The target is an HPr family phosphocarrier protein from a Deltaproteobacteria bacterium.

Target sequence: MADESNLRAQLTLKNKQGLHARAAAVFVRALAGLKAEVSVTWQDRVVNGRSMLDLMTLGAPYGSVLEIQINGADADAALAALSKVAEDRFYEE

Starting nanobody, numbered sequentially along its chain: QVQLQESGGGLVQAGGSLRLSCAASGSTYSILAMGWYRQAPGKEREFVAGILRDGDTFYADSVKGRFTISRDNDTVYLQMNSLKPEDTAVYYCAAVAPRRGSSSRPIEYWGQGTQVTVSS

The predicted pose of the binder on its target:
């Protein structure tokens, strides 16, 4: 565990469909190849951020604030990637 | 509602292959995604693989390149190749459907599980 980062952040869902199947897929794909563990919390449910099925089960709608915890060698890159995707509304309206 | 029935588990030597099936029945038109989880004794259930209605697929890092998820109508398959002892677990089929009524979350359906045992 040398030089690993432990980051906490909040991401707001700005896409109208919220964390539905396509958005969950985009979320997981943003982490591809990055050495980081990602946990996502919404309304007291914590799920694995690498599992698109888990993410879908949150049912987080438009405007939800997700709490993200990222651990690993690529934690900074993972946060940047997730932040970018969220800013771009998961490439949808 | 939706019912899920797994089959195909069993005992296999390391390096071997198994193919799991999960047949969905009932209100299957509502299913948005299906997939597999697994749980080894004393461990938390973990995601293995998923497939969306449009056919897009996802895998846990620990199984990429060895496992393939696929779908034929209302049946989802998990082809497991190059099996390792650490793949030993109960494998559960899962499905996600839209929330119903005033429910705050999508509906999860689970199968009863099928045992996969990989001997060294």
């Amino acid at each position: 565990m040398a030089d690993e980062s432990n980051l906490r952040a909040q991401l707001t869902l700005k896409n109208k469909q919220g964390l539905h199947a396509r958005a969950a897929a985009v979320f997981v794909r943003a982490l591809a190849g990055l050495k980081a563990e990602v946990s996502v919390t919404w309304q007291d449910r914590v799920v694995n951020g690498r599992s698109m099925l888990d993410l879908m089960t949150l049912g987080a709608p438009y405007g939800s604030v997700l709490e993200i915890q990222i651990n690993g060698a690529d934690a900074d890159a993972a946060l940047a990637a997730l932040s970018k995707v969220a800013e771009d509304r998961f490439y949808e309206e | 509602q939706v019912q899920l029935q797994e089959s195909g588990g069993g005992l296999v030597q390391a390096g071997g292959s198994l193919r799991l099936s999960c047949a969905a029945s009932g209100s299957t038109y509502s299913i948005l995604a299906m997939g597999w989880y697994r749980q080894a004794p004393g461990k938390e259930r973990e995601f293995v693989a998923g497939i969306l209605r449009d056919g897009d697929t996802f895998y846990a890092d620990s199984v990429k390149g060895r496992f393939t998820i696929s779908r034929d109508n209302d049946t989802v398959y998990l082809q497991m190749n190059s099996l390792k002892p650490e793949d030993t677990a109960v494998y559960y089929c899962a499905a996600v459907a839209p929330r119903r009524g005033s429910s705050s979350r999508p509906i999860e359906y689970w199968g009863q599980g099928t045992q996969v045992t990989v001997s060294s």

All structures and binding effects described here come from prediction, not from measurement.

## Trial 1

What happens when the binder takes A33Y in CDR1 and R105T in CDR3? Predicted affinity falls sharply, and the starting sequence remains the working design. Ala33 lay against the target's Met56, while Arg105 hydrogen-bonded to the backbone of target Gln43 and Leu58. The variant cannot be placed reliably, so crowding by tyrosine and the loss of arginine's reach are only possible explanations.

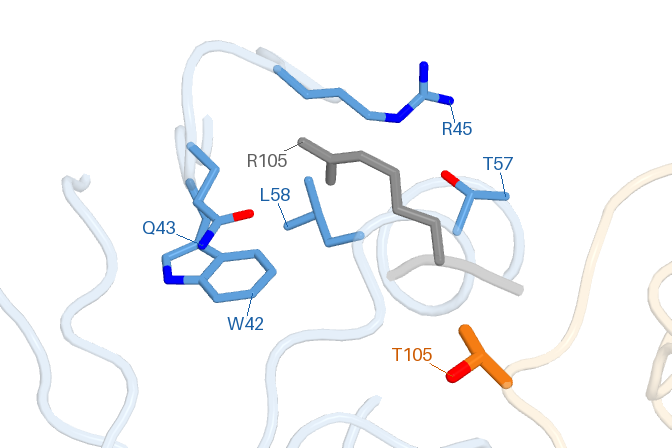
R105T overlaid on the earlier pose, with the old side chain gray, the new one orange, and target Gln43, Arg45 and Leu58 blue. These views use one predicted model apiece and draw its polar contacts as dashes; the discussion ignores those that don't recur across predictions.

## Trial 2

How do G50A and F58I in CDR2 fare with P106W in CDR3? Predicted binding is greatly reduced. Gly50 grazed target Met52 and Leu53, Phe58 covered target Ala25, Arg29 and Met52, and Pro106 met target Gly59. No dependable pose emerges, though added bulk at 50 or 106 may be hard to accommodate.

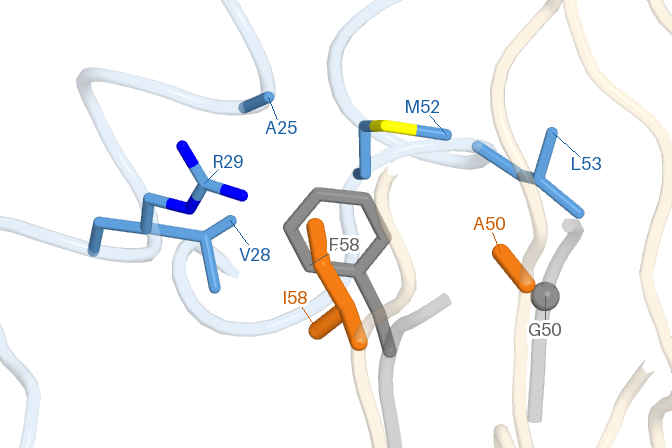
F58I and G50A with target Ala25, Arg29, Met52 and Leu53.

## Trial 3

What follows from T57P in CDR2 and E108L in CDR3? Predicted affinity rises, and this becomes the working design. Pro57 keeps the backbone hydrogen bond to target Arg29. Leu108 gives up glutamate's salt bridge with target Arg45 but touches target Leu53 as well as Thr57. Covering that nonpolar surface may be worth more than the charge pair.

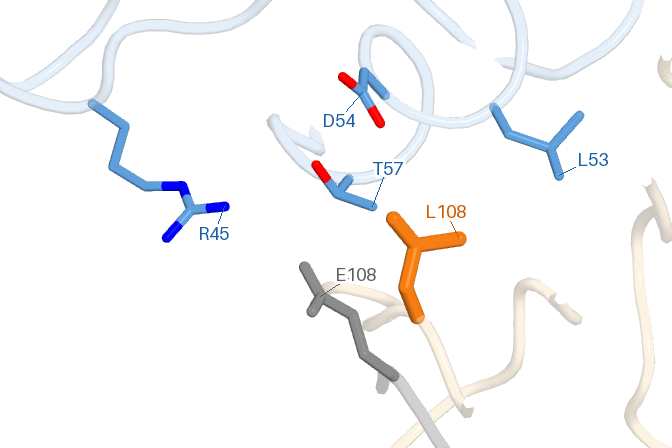
E108L with target Arg45, Leu53 and Thr57.

## Trial 4

How does CDR2 respond to D56Q, P57W and F58K? Predicted affinity drops steeply. The salt bridge and backbone hydrogen bond to target Arg29 both disappear, and Lys58 only brushes target Met52. The binder shifts, probably because this stretch loses several holds at once.

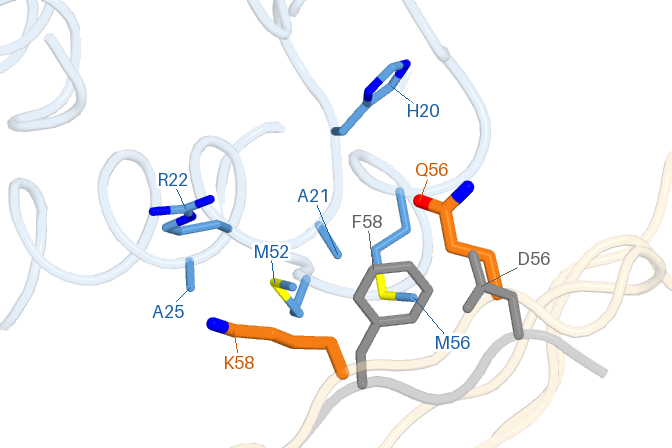
F58K and D56Q near target Ala25 and Met52, with the old binder overlaid on the new pose.

## Trial 5

What about two aromatics in CDR2, D54Y and D56W? Predicted binding is much reduced. Tyr54, like the aspartate before it, makes no lasting contact. Trp56 trades the salt bridge with target Arg29 for contact with target Arg22, Ala25 and Arg29. Removing two acids near these arginines may be costly, whatever surface is gained.

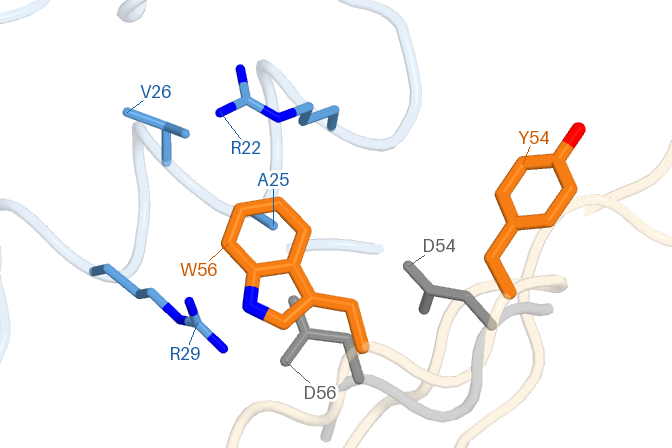
D56W and D54Y with target Arg22, Ala25 and Arg29.

## Trial 6

What comes of F58H with V96Y in CDR3? Predicted affinity falls a long way, and the pose is uncertain. Phe58 rested on target Ala25, Arg29 and Met52, and Val96 on target Leu53 and Met56. Histidine may be too polar for the first patch, or tyrosine too large for the second.

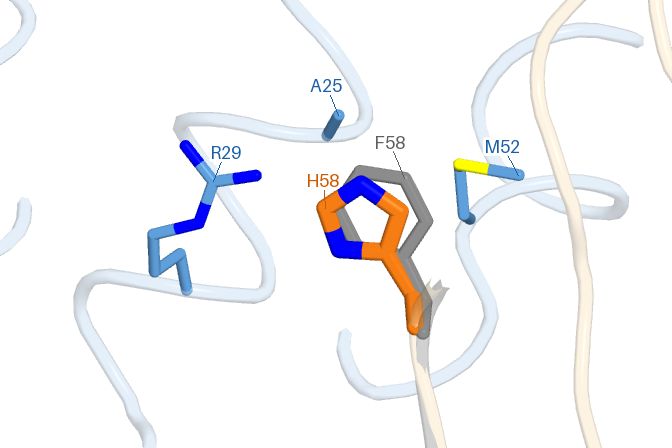
F58H with target Ala25, Arg29 and Met52.

## Trial 7

Where do P57T and F58R lead? Predicted binding is improved, and both edits enter the working design. The restored Thr57 has no persistent contact, but Arg58 keeps phenylalanine's partners, adds target Val28 and hydrogen-bonds to the backbone of target Ala25. Its long hydrocarbon stem plausibly replaces the ring, despite the like charge of target Arg22 nearby. The binder's Asp56 switches from target Arg29 to Arg22.

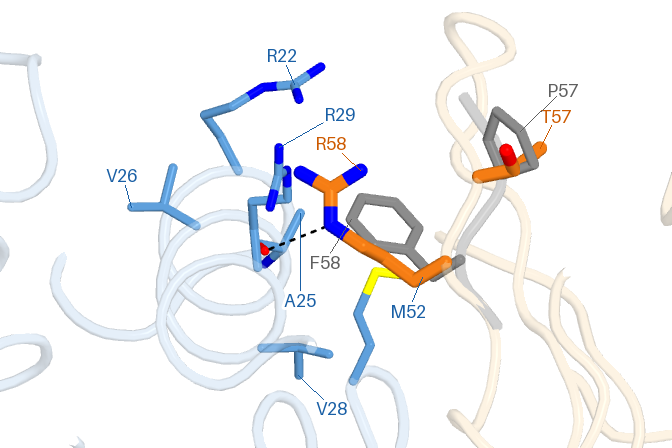
F58R and P57T with target Arg22, Ala25, Val28, Arg29 and Met52.

## Trial 8

What do L52S and D56Q do in CDR2? They bring a large fall in predicted affinity. Leu52 touched target Ala21, Arg22 and Met52, and Asp56 paired with that arginine. The binder adopts another pose, with both new residues near target Leu53. Losing nonpolar contact and a salt bridge together may unseat the loop.

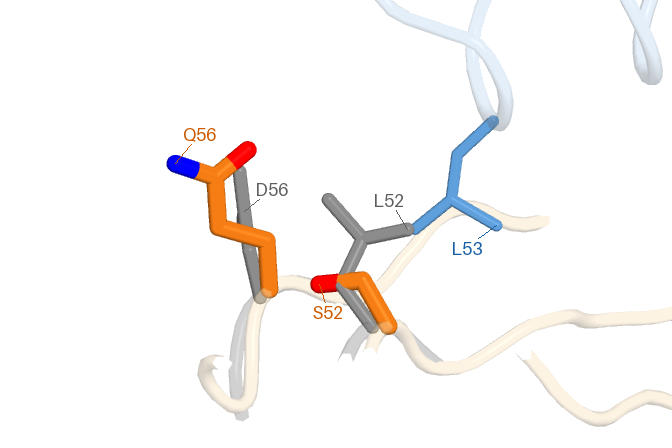
L52S and D56Q near target Leu53, with the old binder overlaid on the new pose.

## Trial 9

How does the pair D54E and D56F compare? Predicted binding is essentially unchanged, so the working design stays. Both aspartates formed salt bridges with target Arg22, whereas Glu54 makes no stable contact and Phe56 only skims it. Those bridges appear dispensable here, perhaps because the binder's Arg58 is also no longer close to that like charge.

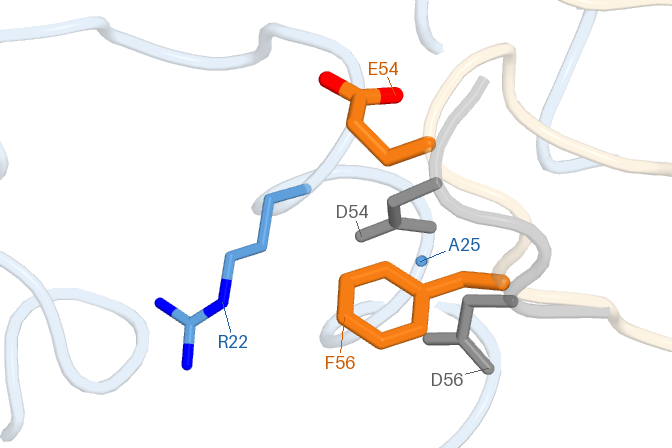
D56F and D54E with target Arg22 and Ala25.

## Trial 10

What results from G50L, D56Y and, in CDR3, A94I? Predicted binding is heavily reduced. Leu50 and Ile94 make fuller contact with target Leu53 than their predecessors, and Tyr56 touches target Arg22 without a salt bridge. However, the binder's Leu32 and Ala33 lose target Met56, suggesting that the new bulk props the surfaces apart.

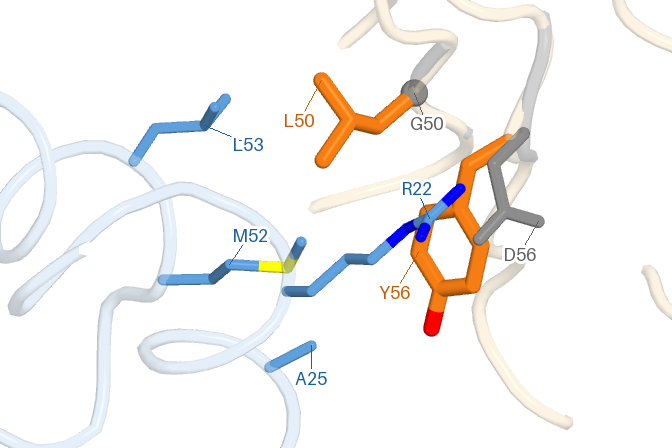
D56Y and G50L near target Arg22, Met52 and Leu53, with the old binder overlaid on the new pose.

## Trial 11

What is the effect of R58Y with I107A in CDR3? Predicted affinity falls. Tyr58 retains target Val28, Arg29 and Met52 but loses Ala25, its backbone hydrogen bond moving to Val28. Position 107 just grazes target Thr57 either way. Poorer coverage of the helix bearing Ala25 may contribute.

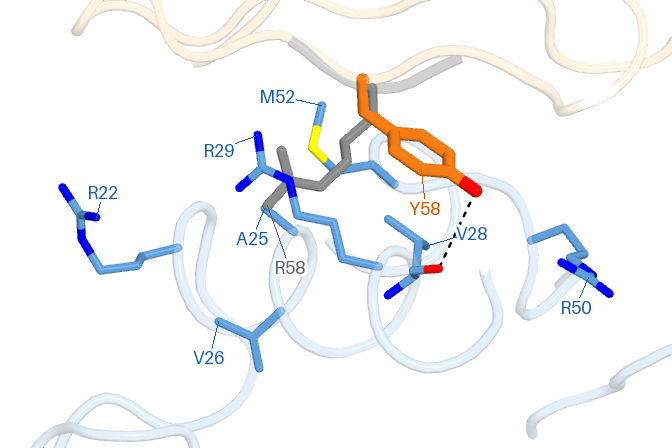
R58Y with target Ala25, Val28, Arg29 and Met52.

## Trial 12

How does L52I fare alongside P106I and L108M? Predicted affinity declines steeply. In a different pose, Ile52 moves from target Ala21, Arg22 and Met52 to Leu53, while Ile106 and Met108 leave the area of target Thr57 for that of Arg22. Even modest nonpolar swaps can apparently upset the fit, though the contacts do not show which is responsible.

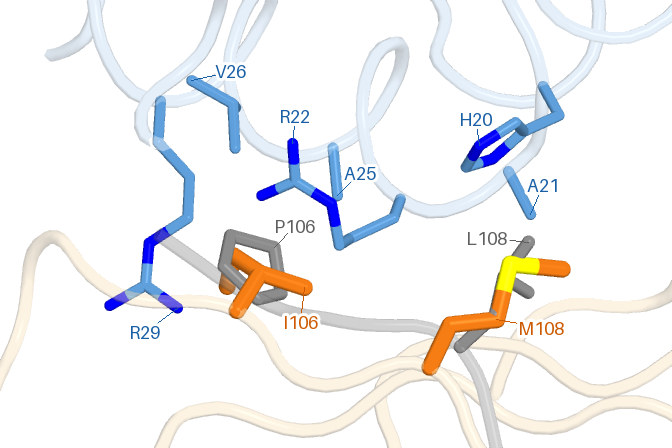
P106I and L108M near target His20, Arg22 and Ala25, with the old binder overlaid on the new pose.

## Trial 13

What happens with L52F, D56N and A94S? Predicted binding is severely reduced, with no trustworthy pose. Phenylalanine may overfill leucine's place by target Ala21 and Met52, asparagine cannot keep the salt bridge to target Arg22, and serine puts a hydroxyl near target Leu53. Their effects cannot be separated.

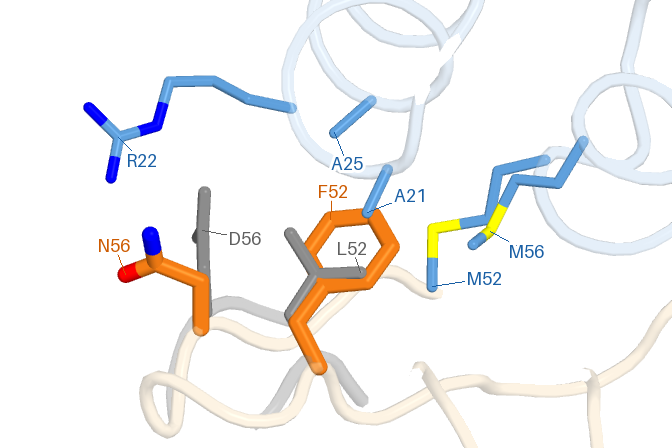
L52F and D56N with target Ala21, Arg22 and Met52.

## Trial 14

What follows M34L in CDR1 and P106S? Predicted affinity falls markedly, and the binder sits differently. Position 34 still only brushes target Leu53. Ser106 exchanges light contact with target Met56, Thr57 and Gly59 for hydrogen bonds to target Arg45 and Val46. Those bonds belong to the altered pose and seem a poor substitute for the original fit.

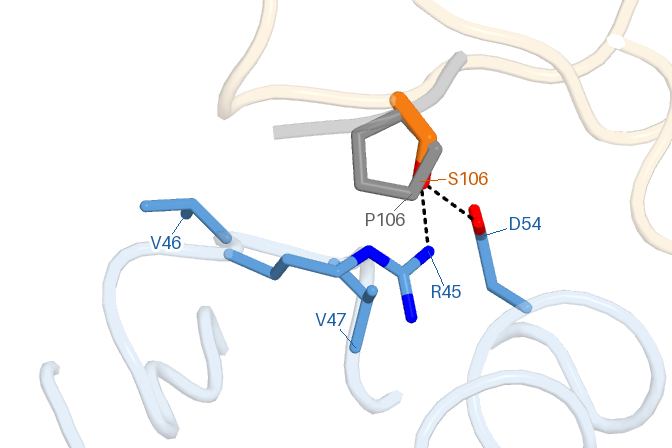
P106S near target Arg45 and Val46, with the old binder overlaid on the new pose.

## Trial 15

Where does M34A with R58K leave the design? Predicted binding is greatly reduced. Lys58 keeps the positive charge but, of arginine's partners, holds only target Val28, so charge alone seems insufficient. Position 34 remains marginal to the interface, though shrinking a side chain that normally supports the nanobody's core could also matter.

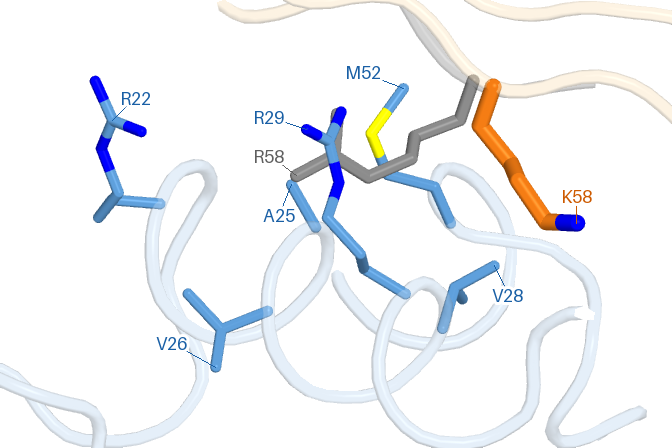
R58K with target Ala25, Val28, Arg29 and Met52.

## Trial 16

What do R58D and R105L produce? Predicted affinity goes down. Asp58 keeps target Val28 and Met52 but loses Ala25 and Arg29. Leu105 only skims target Gly59, where arginine lay along target Arg45, Thr57 and Leu58. Removing two close like-charge pairings apparently fails to repay the lost contact.

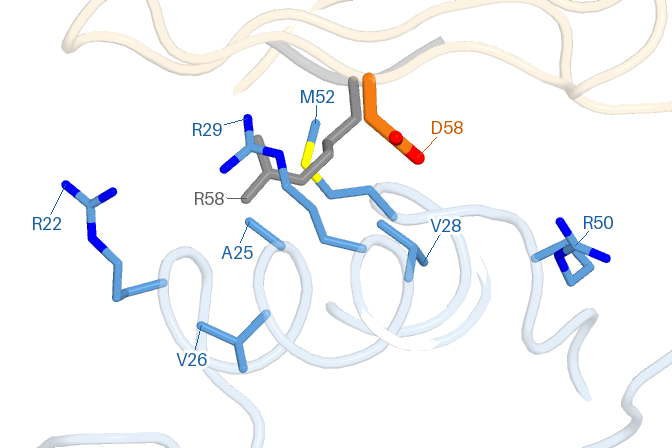
R58D with target Arg22, Ala25, Val28, Arg29 and Met52.

## Trial 17

How do L52T, R58V and, in CDR3, S102V fare? Predicted binding is improved, making this the working design. Thr52 retains target Ala21 and Met52. Val58 covers target Ala25, Val28, Arg29 and Met52 without bringing a positive charge near Arg22, and the binder's Thr57 regains its backbone bond to target Arg29. Position 102 stays out of regular contact, so a better seated CDR2 is a plausible explanation.

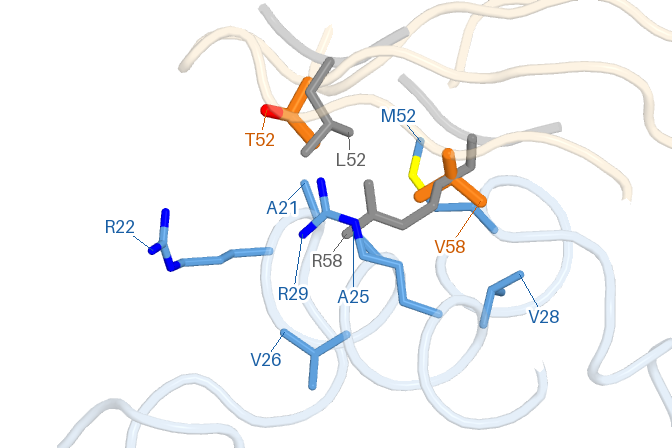
R58V and L52T with target Ala21, Ala25, Val28, Arg29 and Met52.

## Trial 18

What changes with L32R in CDR1 and P106V? Predicted affinity holds about level, and the edits are not kept. Arg32 touches target Met56 more lightly than leucine did, while Val106, like proline, only grazes target Met56 and Thr57. Both positions appear to have some latitude.

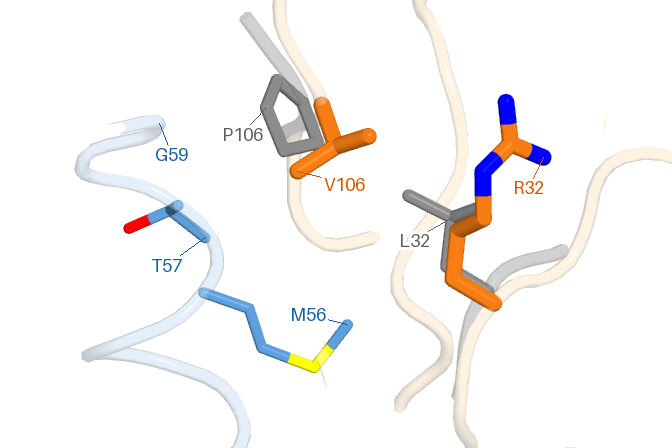
L32R and P106V with target Met56, Thr57 and Gly59.

## The best design

The design from trial 17 is the best overall. It differs from the start by L52T, F58V, S102V and E108L, and has much higher predicted affinity and a confidently modelled interface.

Final sequence: QVQLQESGGGLVQAGGSLRLSCAASGSTYSILAMGWYRQAPGKEREFVAGITRDGDTVYADSVKGRFTISRDNDTVYLQMNSLKPEDTAVYYCAAVAPRRGVSSRPILYWGQGTQVTVSS

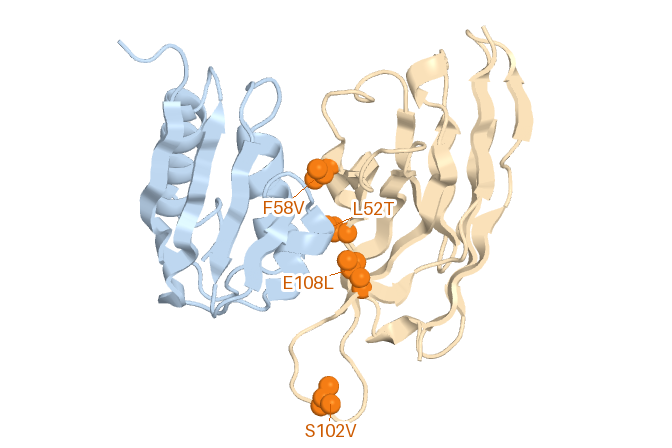
The final complex, with the target pale blue, the binder pale orange and side chains that differ from the start as orange spheres.

## What this target wants

The predictions favor close, largely nonpolar coverage of two neighboring helical patches, although every trial combines edits and so single-residue preferences remain inferences.

On the first patch, binder position 58 does best when it spans target Ala25, Val28, Arg29 and Met52, as valine and arginine do. Threonine or leucine at 52 covers target Ala21 and Met52, while the backbone at 57 can hydrogen-bond to target Arg29.

On the second, the binder's Leu32, Ala33, Val96 and Leu108 surround target Leu53, Met56 and Thr57, with long Arg105 reaching target Arg45 and Leu58. The framework, never edited, also contributes: Tyr37 hydrogen-bonds to target Ser51 and Asp54, Phe47 meets target Ser51 and Met52, and Asp61 pairs with target Arg50.

The predictions disfavor variants with added bulk at binder positions 33, 50, 94 or 96, replacements for Met34 or Arg105, or a residue at 58 that leaves target Ala25 uncovered. Salt bridges from positions 54, 56 and 108 appear expendable in some settings, and new contacts seem of little value when they displace the existing fit.